Engineer: The target is very short patch repair endonuclease: MDKLTPEQRHKNMQAVKSKDSKIELLLRQELWKRGLRYRKNTKSVFGHPDIAFIGKKVAVFCDSEFWHGYDWERRKTDIKSNKDFWISKIERNMARDREVNEYLSAHGWKVLRFWGKQIEKDAAGCADIIEDEVMGNG

The starting antibody Fv, numbered sequentially along its heavy (HC) and light (LC) chains, is: VH: EVQLVQSGAEVKKPGSSVKVSCKASGGDFGYVLNSWVRQAPGQGLEWMGGIIPGTGTTNYAQKFQGRVTITADESTSTAYMELSSLRSEDTAVYYCARHPLLKKSPDSWGQGTLVTVSS VL: NFMLTQPHSVSESPGKTVTISCTRSSGRFRKLSLYWYQQRPGSAPTTVIYRADKRPSGVPDRFSGSIDSSSNSASLTISGLKTEDEADYYCQSGDGAFRNTVFGGGTKLTVL

Predicted starting complex, target first:
Amino acid sequence: MDKLTPEQRHKNMQAVKSKDSKIELLLRQELWKRGLRYRKNTKSVFGHPDIAFIGKKVAVFCDSEFWHGYDWERRKTDIKSNKDFWISKIERNMARDREVNEYLSAHGWKVLRFWGKQIEKDAAGCADIIEDEVMGNG
Amino acid sequence: EVQLVQSGAEVKKPGSSVKVSCKASGGDFGYVLNSWVRQAPGQGLEWMGGIIPGTGTTNYAQKFQGRVTITADESTSTAYMELSSLRSEDTAVYYCARHPLLKKSPDSWGQGTLVTVSS
Amino acid sequence: NFMLTQPHSVSESPGKTVTISCTRSSGRFRKLSLYWYQQRPGSAPTTVIYRADKRPSGVPDRFSGSIDSSSNSASLTISGLKTEDEADYYCQSGDGAFRNTVFGGGTKLTVL
Repeated sequence: MDKLTPEQRHKNMQAVKSKDSKIELLLRQELWKRGLRYRKNTKSVFGHPDIAFIGKKVAVFCDSEFWHGYDWERRKTDIKSNKDFWISKIERNMARDREVNEYLSAHGWKVLRFWGKQIEKDAAGCADIIEDEVMGNG
Repeated sequence: EVQLVQSGAEVKKPGSSVKVSCKASGGDFGYVLNSWVRQAPGQGLEWMGGIIPGTGTTNYAQKFQGRVTITADESTSTAYMELSSLRSEDTAVYYCARHPLLKKSPDSWGQGTLVTVSS
Repeated sequence: NFMLTQPHSVSESPGKTVTISCTRSSGRFRKLSLYWYQQRPGSAPTTVIYRADKRPSGVPDRFSGSIDSSSNSASLTISGLKTEDEADYYCQSGDGAFRNTVFGGGTKLTVL
């Protein structure tokens, strides 16, 4: 089921941003089917998780493999152009991810991070993991 | 099918440490729990702890807290369990197991590693 | 910080159905962390049920799992029992992300 089309999104000119938005929507749709009540993109939660269950303190991040350092030691060597810029930017993102995880965990949050490919291949499985944390906190 | 191959049997003296390896062949690295389970002679299965390699998250059974360290090396697809301050009661077969948290890969168990602790 | 209780042994005749119970002393069973393992003598365990009620590839559909929330009990049911099903069976339960994982004491199934 596809409720939104890519052309509704007035997006930057990168296919990566468009794919990331689609992948996030897939996961949200699975959560909706299950009747799970969440907040999206809430600024009231440190780190601005893509999906948050504030009462249950479950935070969900949909991580792009490119921006968040999937397989980083290998991929770092694969960057062809503008290496210093991209390495610095991705490593800053990875450091911020660790800071966010530490902060949220210290404040009683359960933090879940899913890679875009995991969501694309098995959004229902990712939603199962989210549901387990949300319902198990009750 | 993912196969888990463990390091060979070991004989250890009380007070020493053992480090058992578990190499995975096939399957993806990621949201998979690599857990360690032991079984003393004639006894049941006892969970020791586990690691989710993609996040580095570890969980240890309370009984083993402070004596067990579980690690993973993503580049070699190998998980490790180190148990310190060994006693004769630690004589057991140590198994690794792989529990996919997403639907892509089947569960698998290693062949077991006998660790004998004797003076 | 909970315990899982299984009967020490069960027995049943070939072709019949057996149910092995697993009762959790506190907290609810969570589907994602509820597993059943089969272990034959001298062999490594194998997973026969994962996520409470799902079968890995290669496990016959006569194996099934369930949770009864009212009694806080999980069950492994084996229908059409075969002599090859004779083994020890263990339940495993934990909280989210396998926090607080515990094994049951095991149940010896005899097929007479």

Analyst: All structures and binding effects here are a model's predictions, presumably reasonable but not measured.

Engineer: What do HC Y31D and LC R30H do in the first round?

Analyst: The design is predicted to bind far worse. Originally, HC Tyr31 hydrogen-bonds to the target's Arg113 backbone and rests against Phe114, while LC Arg30 forms a salt bridge with target Asp132 and a hydrogen bond to the Gly136 backbone. Shorter side chains may lose these links, but the variant cannot be placed reliably.

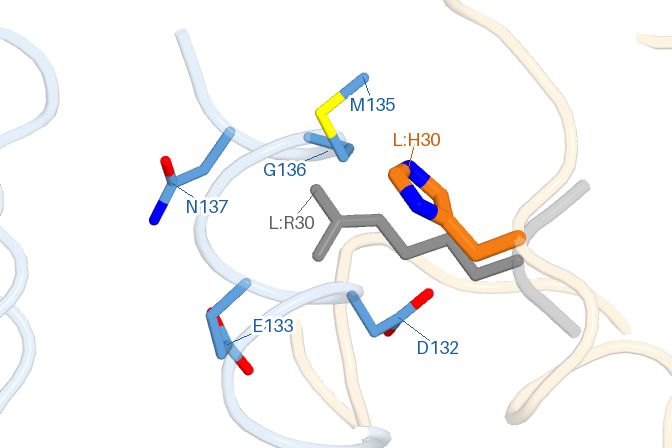
LC R30H, with the old side chain gray, the new one orange, and target Asp132, Glu133, Met135, Gly136 and Asn137 blue. Throughout, dashed lines are the polar contacts of just the one model drawn; only those that persist from model to model count as bonds in the text.

Engineer: What about HC L101D with LC L32F?

Analyst: The calculation strongly disfavors them and finds no dependable pose. HC Leu101 grazes target Ile129, and LC Leu32 lies against target Asp128, Ile129 and Asp132. Either a charge or a bulky ring might fit poorly beside that isoleucine.

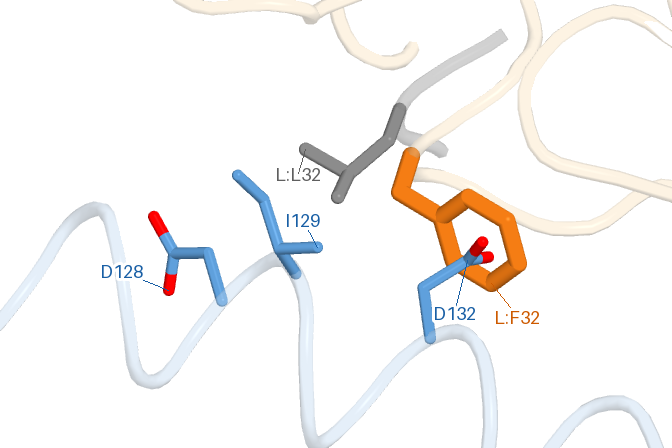
LC L32F with target Asp128, Ile129 and Asp132.

Engineer: And HC Y31F with LC L32G?

Analyst: By the model, this variant is much less likely to bind, and its placement is uncertain. Phenylalanine lacks the hydroxyl that presumably bonds to target Arg113, and glycine has no side chain to cover target Ile129. Either loss could matter, and the starting design stays.

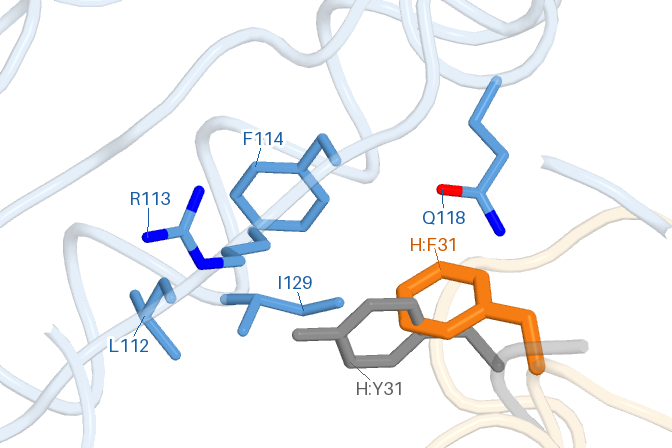
HC Y31F with target Arg113, Phe114 and Ile129.

Engineer: How does HC G54R fare?

Analyst: It is expected to enhance affinity and becomes the best design so far. Glycine has no stable contact, whereas arginine forms a salt bridge with target Asp63 and lies against Arg113 and Trp115, apparently outweighing the nearby positive charge of Arg113. The pose also shifts, bringing HC Thr55 against target Arg113 and LC Arg30 against target Met135.

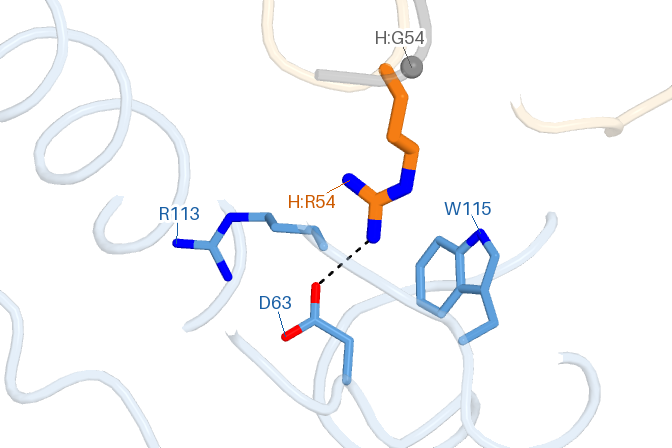
HC G54R with target Asp63, Arg113 and Trp115.

Engineer: On that design, what do HC L102K and LC F98N do?

Analyst: The modelled interaction gets much weaker, with no reliable pose. HC Leu102 sits among target Phe114, Gln118, Cys126 and Ile129, and LC Phe98 covers target Lys110, Leu112 and Glu133. Charged or polar replacements probably suit this nonpolar packing poorly.

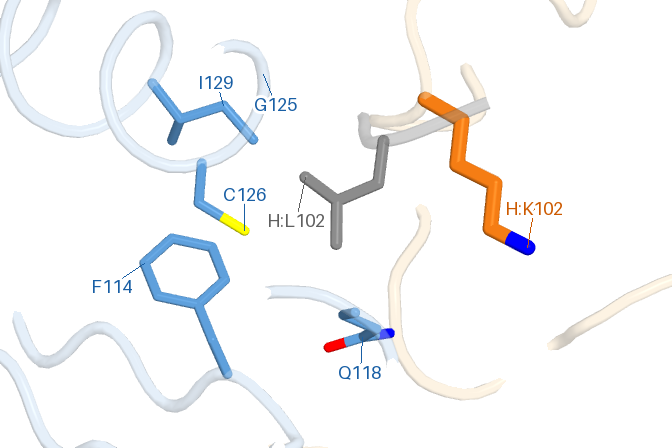
HC L102K with target Phe114, Gln118, Cys126 and Ile129.

Engineer: And HC L102P with LC S33D?

Analyst: Predicted binding is far worse, and the placement is again unresolved. Proline may sacrifice the leucine's packing or bend the loop. LC Ser33 has no lasting contact, but aspartate there adds negative charge to a loop facing acidic target residues, so either mutation could be responsible.

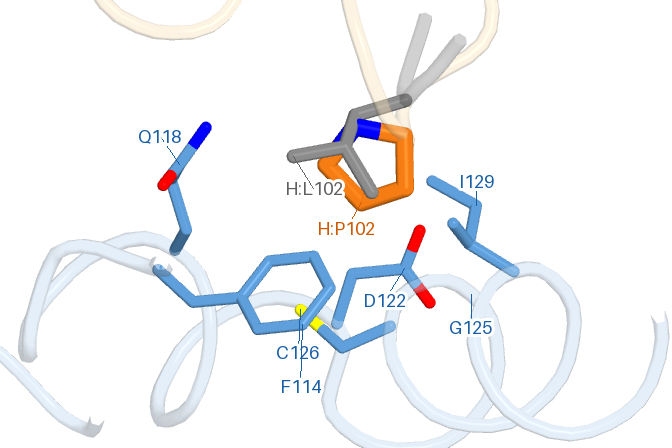
HC L102P with target Phe114, Gln118, Cys126 and Ile129.

Engineer: What happens with HC K104Y?

Analyst: Expected affinity is about the same, so lysine stays. It only brushes target Asp122, while tyrosine leans on both Lys121 and Asp122, and HC Lys103 gains a salt bridge to that aspartate. However, HC Leu102 loses target Phe114 and LC Arg30 loses target Met135, which may cancel the gains.

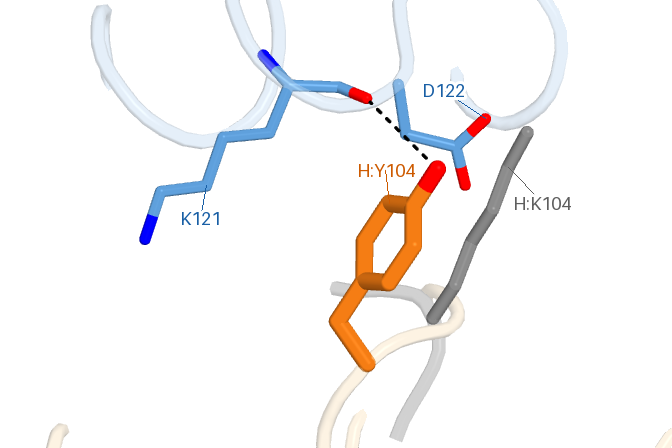
HC K104Y with target Lys121 and Asp122.

Engineer: What about LC R28T and LC R30I?

Analyst: They are expected to reduce affinity sharply, and no trustworthy pose emerges. LC Arg28 hardly reaches target Asn137, but LC Arg30 contacts target Asp132 and bonds to the Met135 backbone. Losing that bond, or positive charge near an acidic helix, is a plausible cause.

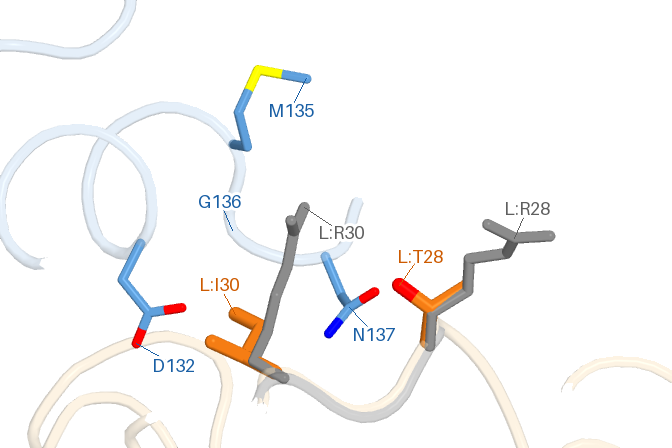
LC R28T and R30I with target Asp132, Met135, Gly136 and Asn137.

Engineer: And HC R54L with HC T55F?

Analyst: The calculation has no real preference, so neither is kept. Leucine retains target Trp115 but gives up the Asp63 salt bridge. Where threonine touches target Val111 and Arg113, phenylalanine spreads across Leu112, Arg113, Phe114 and Ile129. Broader hydrophobic packing may offset the lost charge pair, though contacts elsewhere change too.

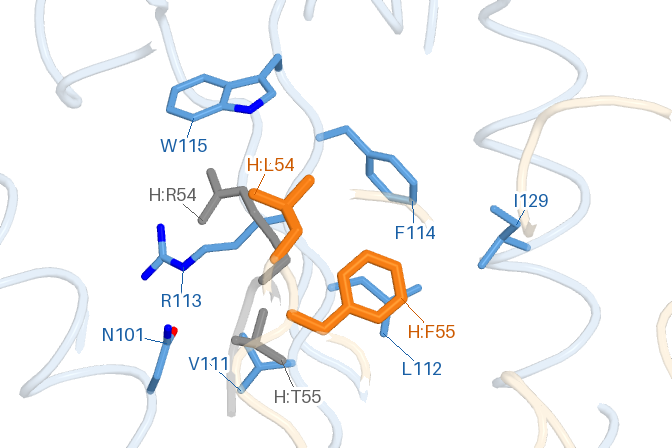
HC R54L and T55F with target Leu112, Arg113, Phe114, Trp115 and Ile129.

Engineer: How does the round with HC F29S and LC D95K go?

Analyst: The design is predicted to bind better, and both mutations carry forward. HC position 29 has no steady contact before or after. LC Lys95 still touches target Asn137, without the aspartate's hydrogen bond. Elsewhere, HC Leu102 gains target Gly125 and LC Arg30 loses target Asp132. These contacts do not clearly explain the gain.

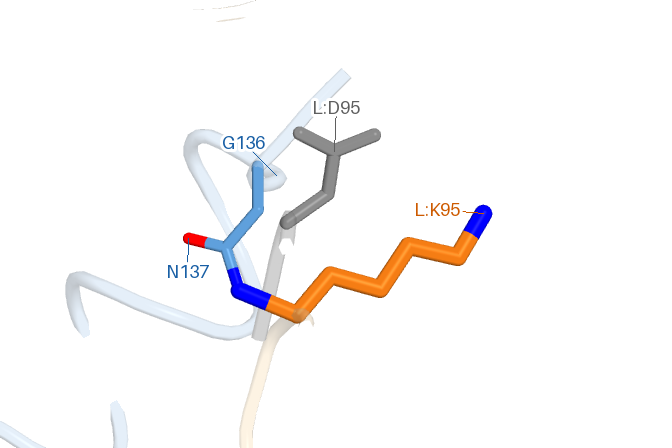
LC D95K with target Gly136 and Asn137.

Engineer: What do HC R54N and HC T55I do?

Analyst: The model makes binding much less likely. Asparagine loses target Asp63 and Trp115 and only skims Arg113, while isoleucine keeps target Arg113 but loses Val111. This time the salt bridge seems to go without any compensating packing.

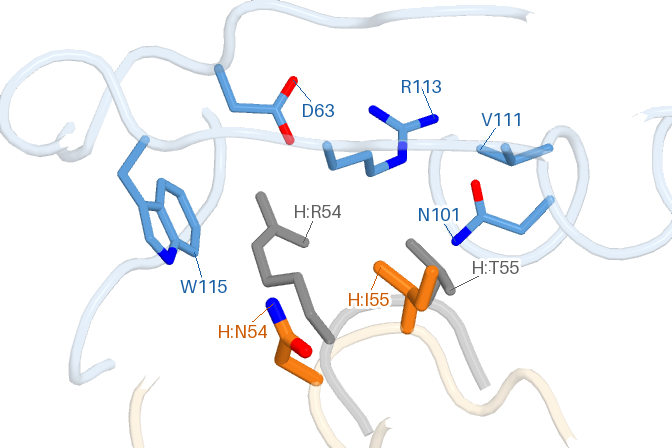
HC R54N and T55I with target Asp63, Val111, Arg113 and Trp115.

Engineer: And HC R54K with LC G94L?

Analyst: The pair is heavily disfavored by the calculation. Yet lysine preserves the salt bridge to target Asp63 and the packing against Arg113 and Trp115, and LC position 94 loses only a faint touch on target Asn137. The contacts leave this unexplained. Replacing glycine might strain the LC loop, but neither mutation is tested alone.

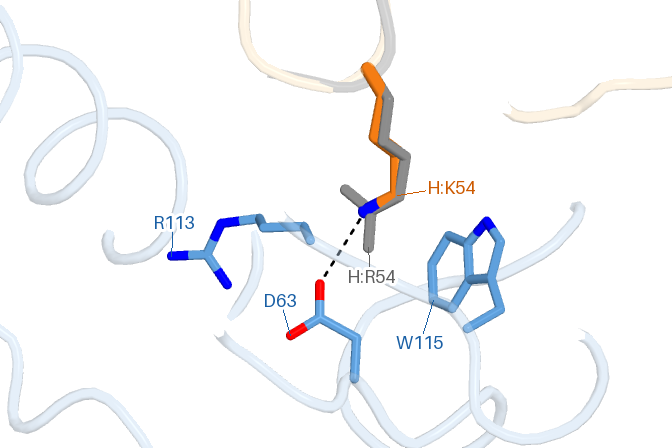
HC R54K with target Asp63, Arg113 and Trp115.

Engineer: What about HC S29D with LC A97T?

Analyst: The modelled interaction gets stronger, making this the best design so far. HC position 29 still has no settled contact. LC position 97 trades a backbone hydrogen bond with target Glu133 for light contact with Asp132 and Glu133. HC Thr55 gains a hydrogen bond to the target's Val111 backbone, so the benefit may be indirect.

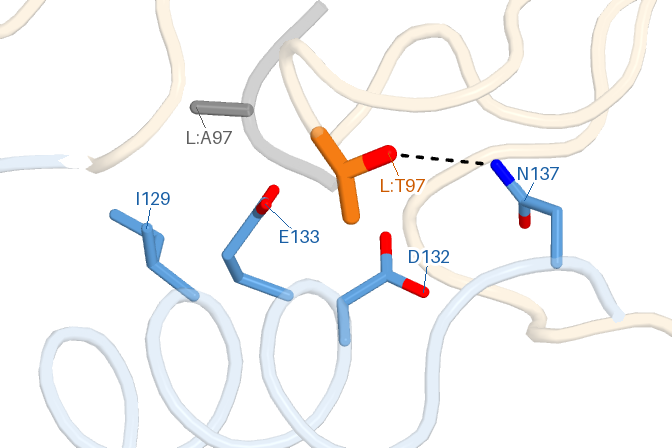
LC A97T with target Ile129, Asp132, Glu133 and Asn137.

Engineer: How does HC T55E fare?

Analyst: It is predicted to bind worse, so threonine stays. Glutamate still touches target Val111 and Leu112 and adds a backbone hydrogen bond with Asn101, but loses the Val111 bond and Arg113 packing. HC Leu101 also leaves target Ile129, and LC Phe98 stops packing against target Glu133. A long, charged side chain may fit this strand less well.

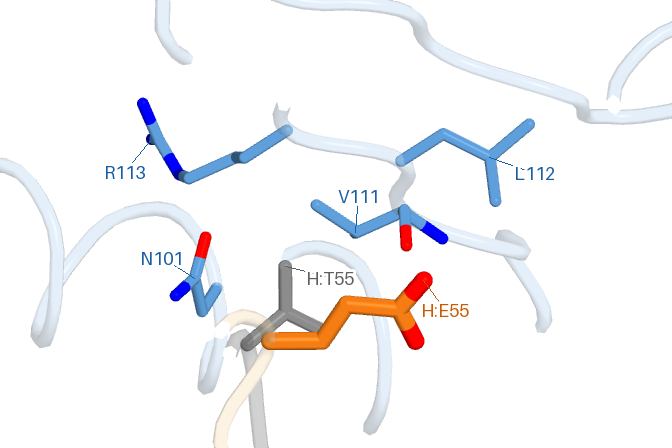
HC T55E with target Asn101, Val111, Leu112 and Arg113.

Engineer: Which design is best overall?

Analyst: The one carrying HC F29D and G54R with LC D95K and A97T. It is predicted to bind far better than the start, with moderate confidence in its interface: VH: EVQLVQSGAEVKKPGSSVKVSCKASGGDDGYVLNSWVRQAPGQGLEWMGGIIPRTGTTNYAQKFQGRVTITADESTSTAYMELSSLRSEDTAVYYCARHPLLKKSPDSWGQGTLVTVSS VL: NFMLTQPHSVSESPGKTVTISCTRSSGRFRKLSLYWYQQRPGSAPTTVIYRADKRPSGVPDRFSGSIDSSSNSASLTISGLKTEDEADYYCQSGKGTFRNTVFGGGTKLTVL

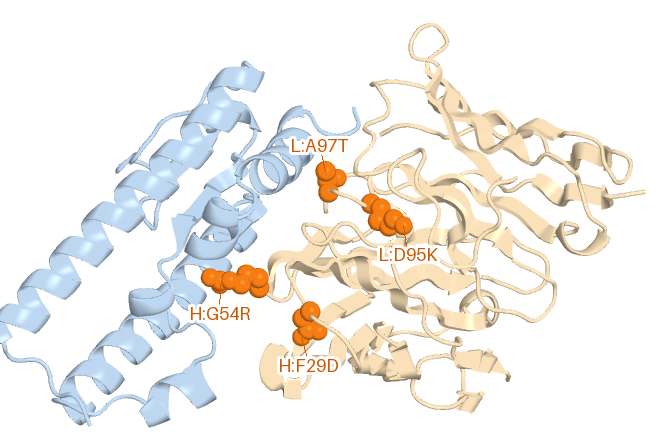
The whole final complex, with the target pale blue, the binder pale orange and side chains that differ from the start as orange spheres.

Engineer: What does this target want from a binder?

Analyst: The predictions favor hydrophobic cover around target Ile129, supplied by HC Tyr31, Leu101 and Leu102 and LC Leu32, with LC Phe98 over target Leu112. They also favor arginines near the target's acids: HC Arg54 at Asp63, LC Arg30 at Asp132 and LC Arg99 at Glu133. Only HC Arg54 has its benefit isolated. Beside it, HC Thr55 suits the target's Val111 backbone, although leucine and phenylalanine together at HC 54 and 55 do about as well.

The calculation disfavors glutamate at HC 55. With less certainty, because those mutations come in pairs, it argues against putting charge or proline into the hydrophobic contacts, resizing LC Leu32, removing LC Arg30 or enlarging LC Gly94. Extra contacts at one position, as at HC 104, need not improve predicted binding.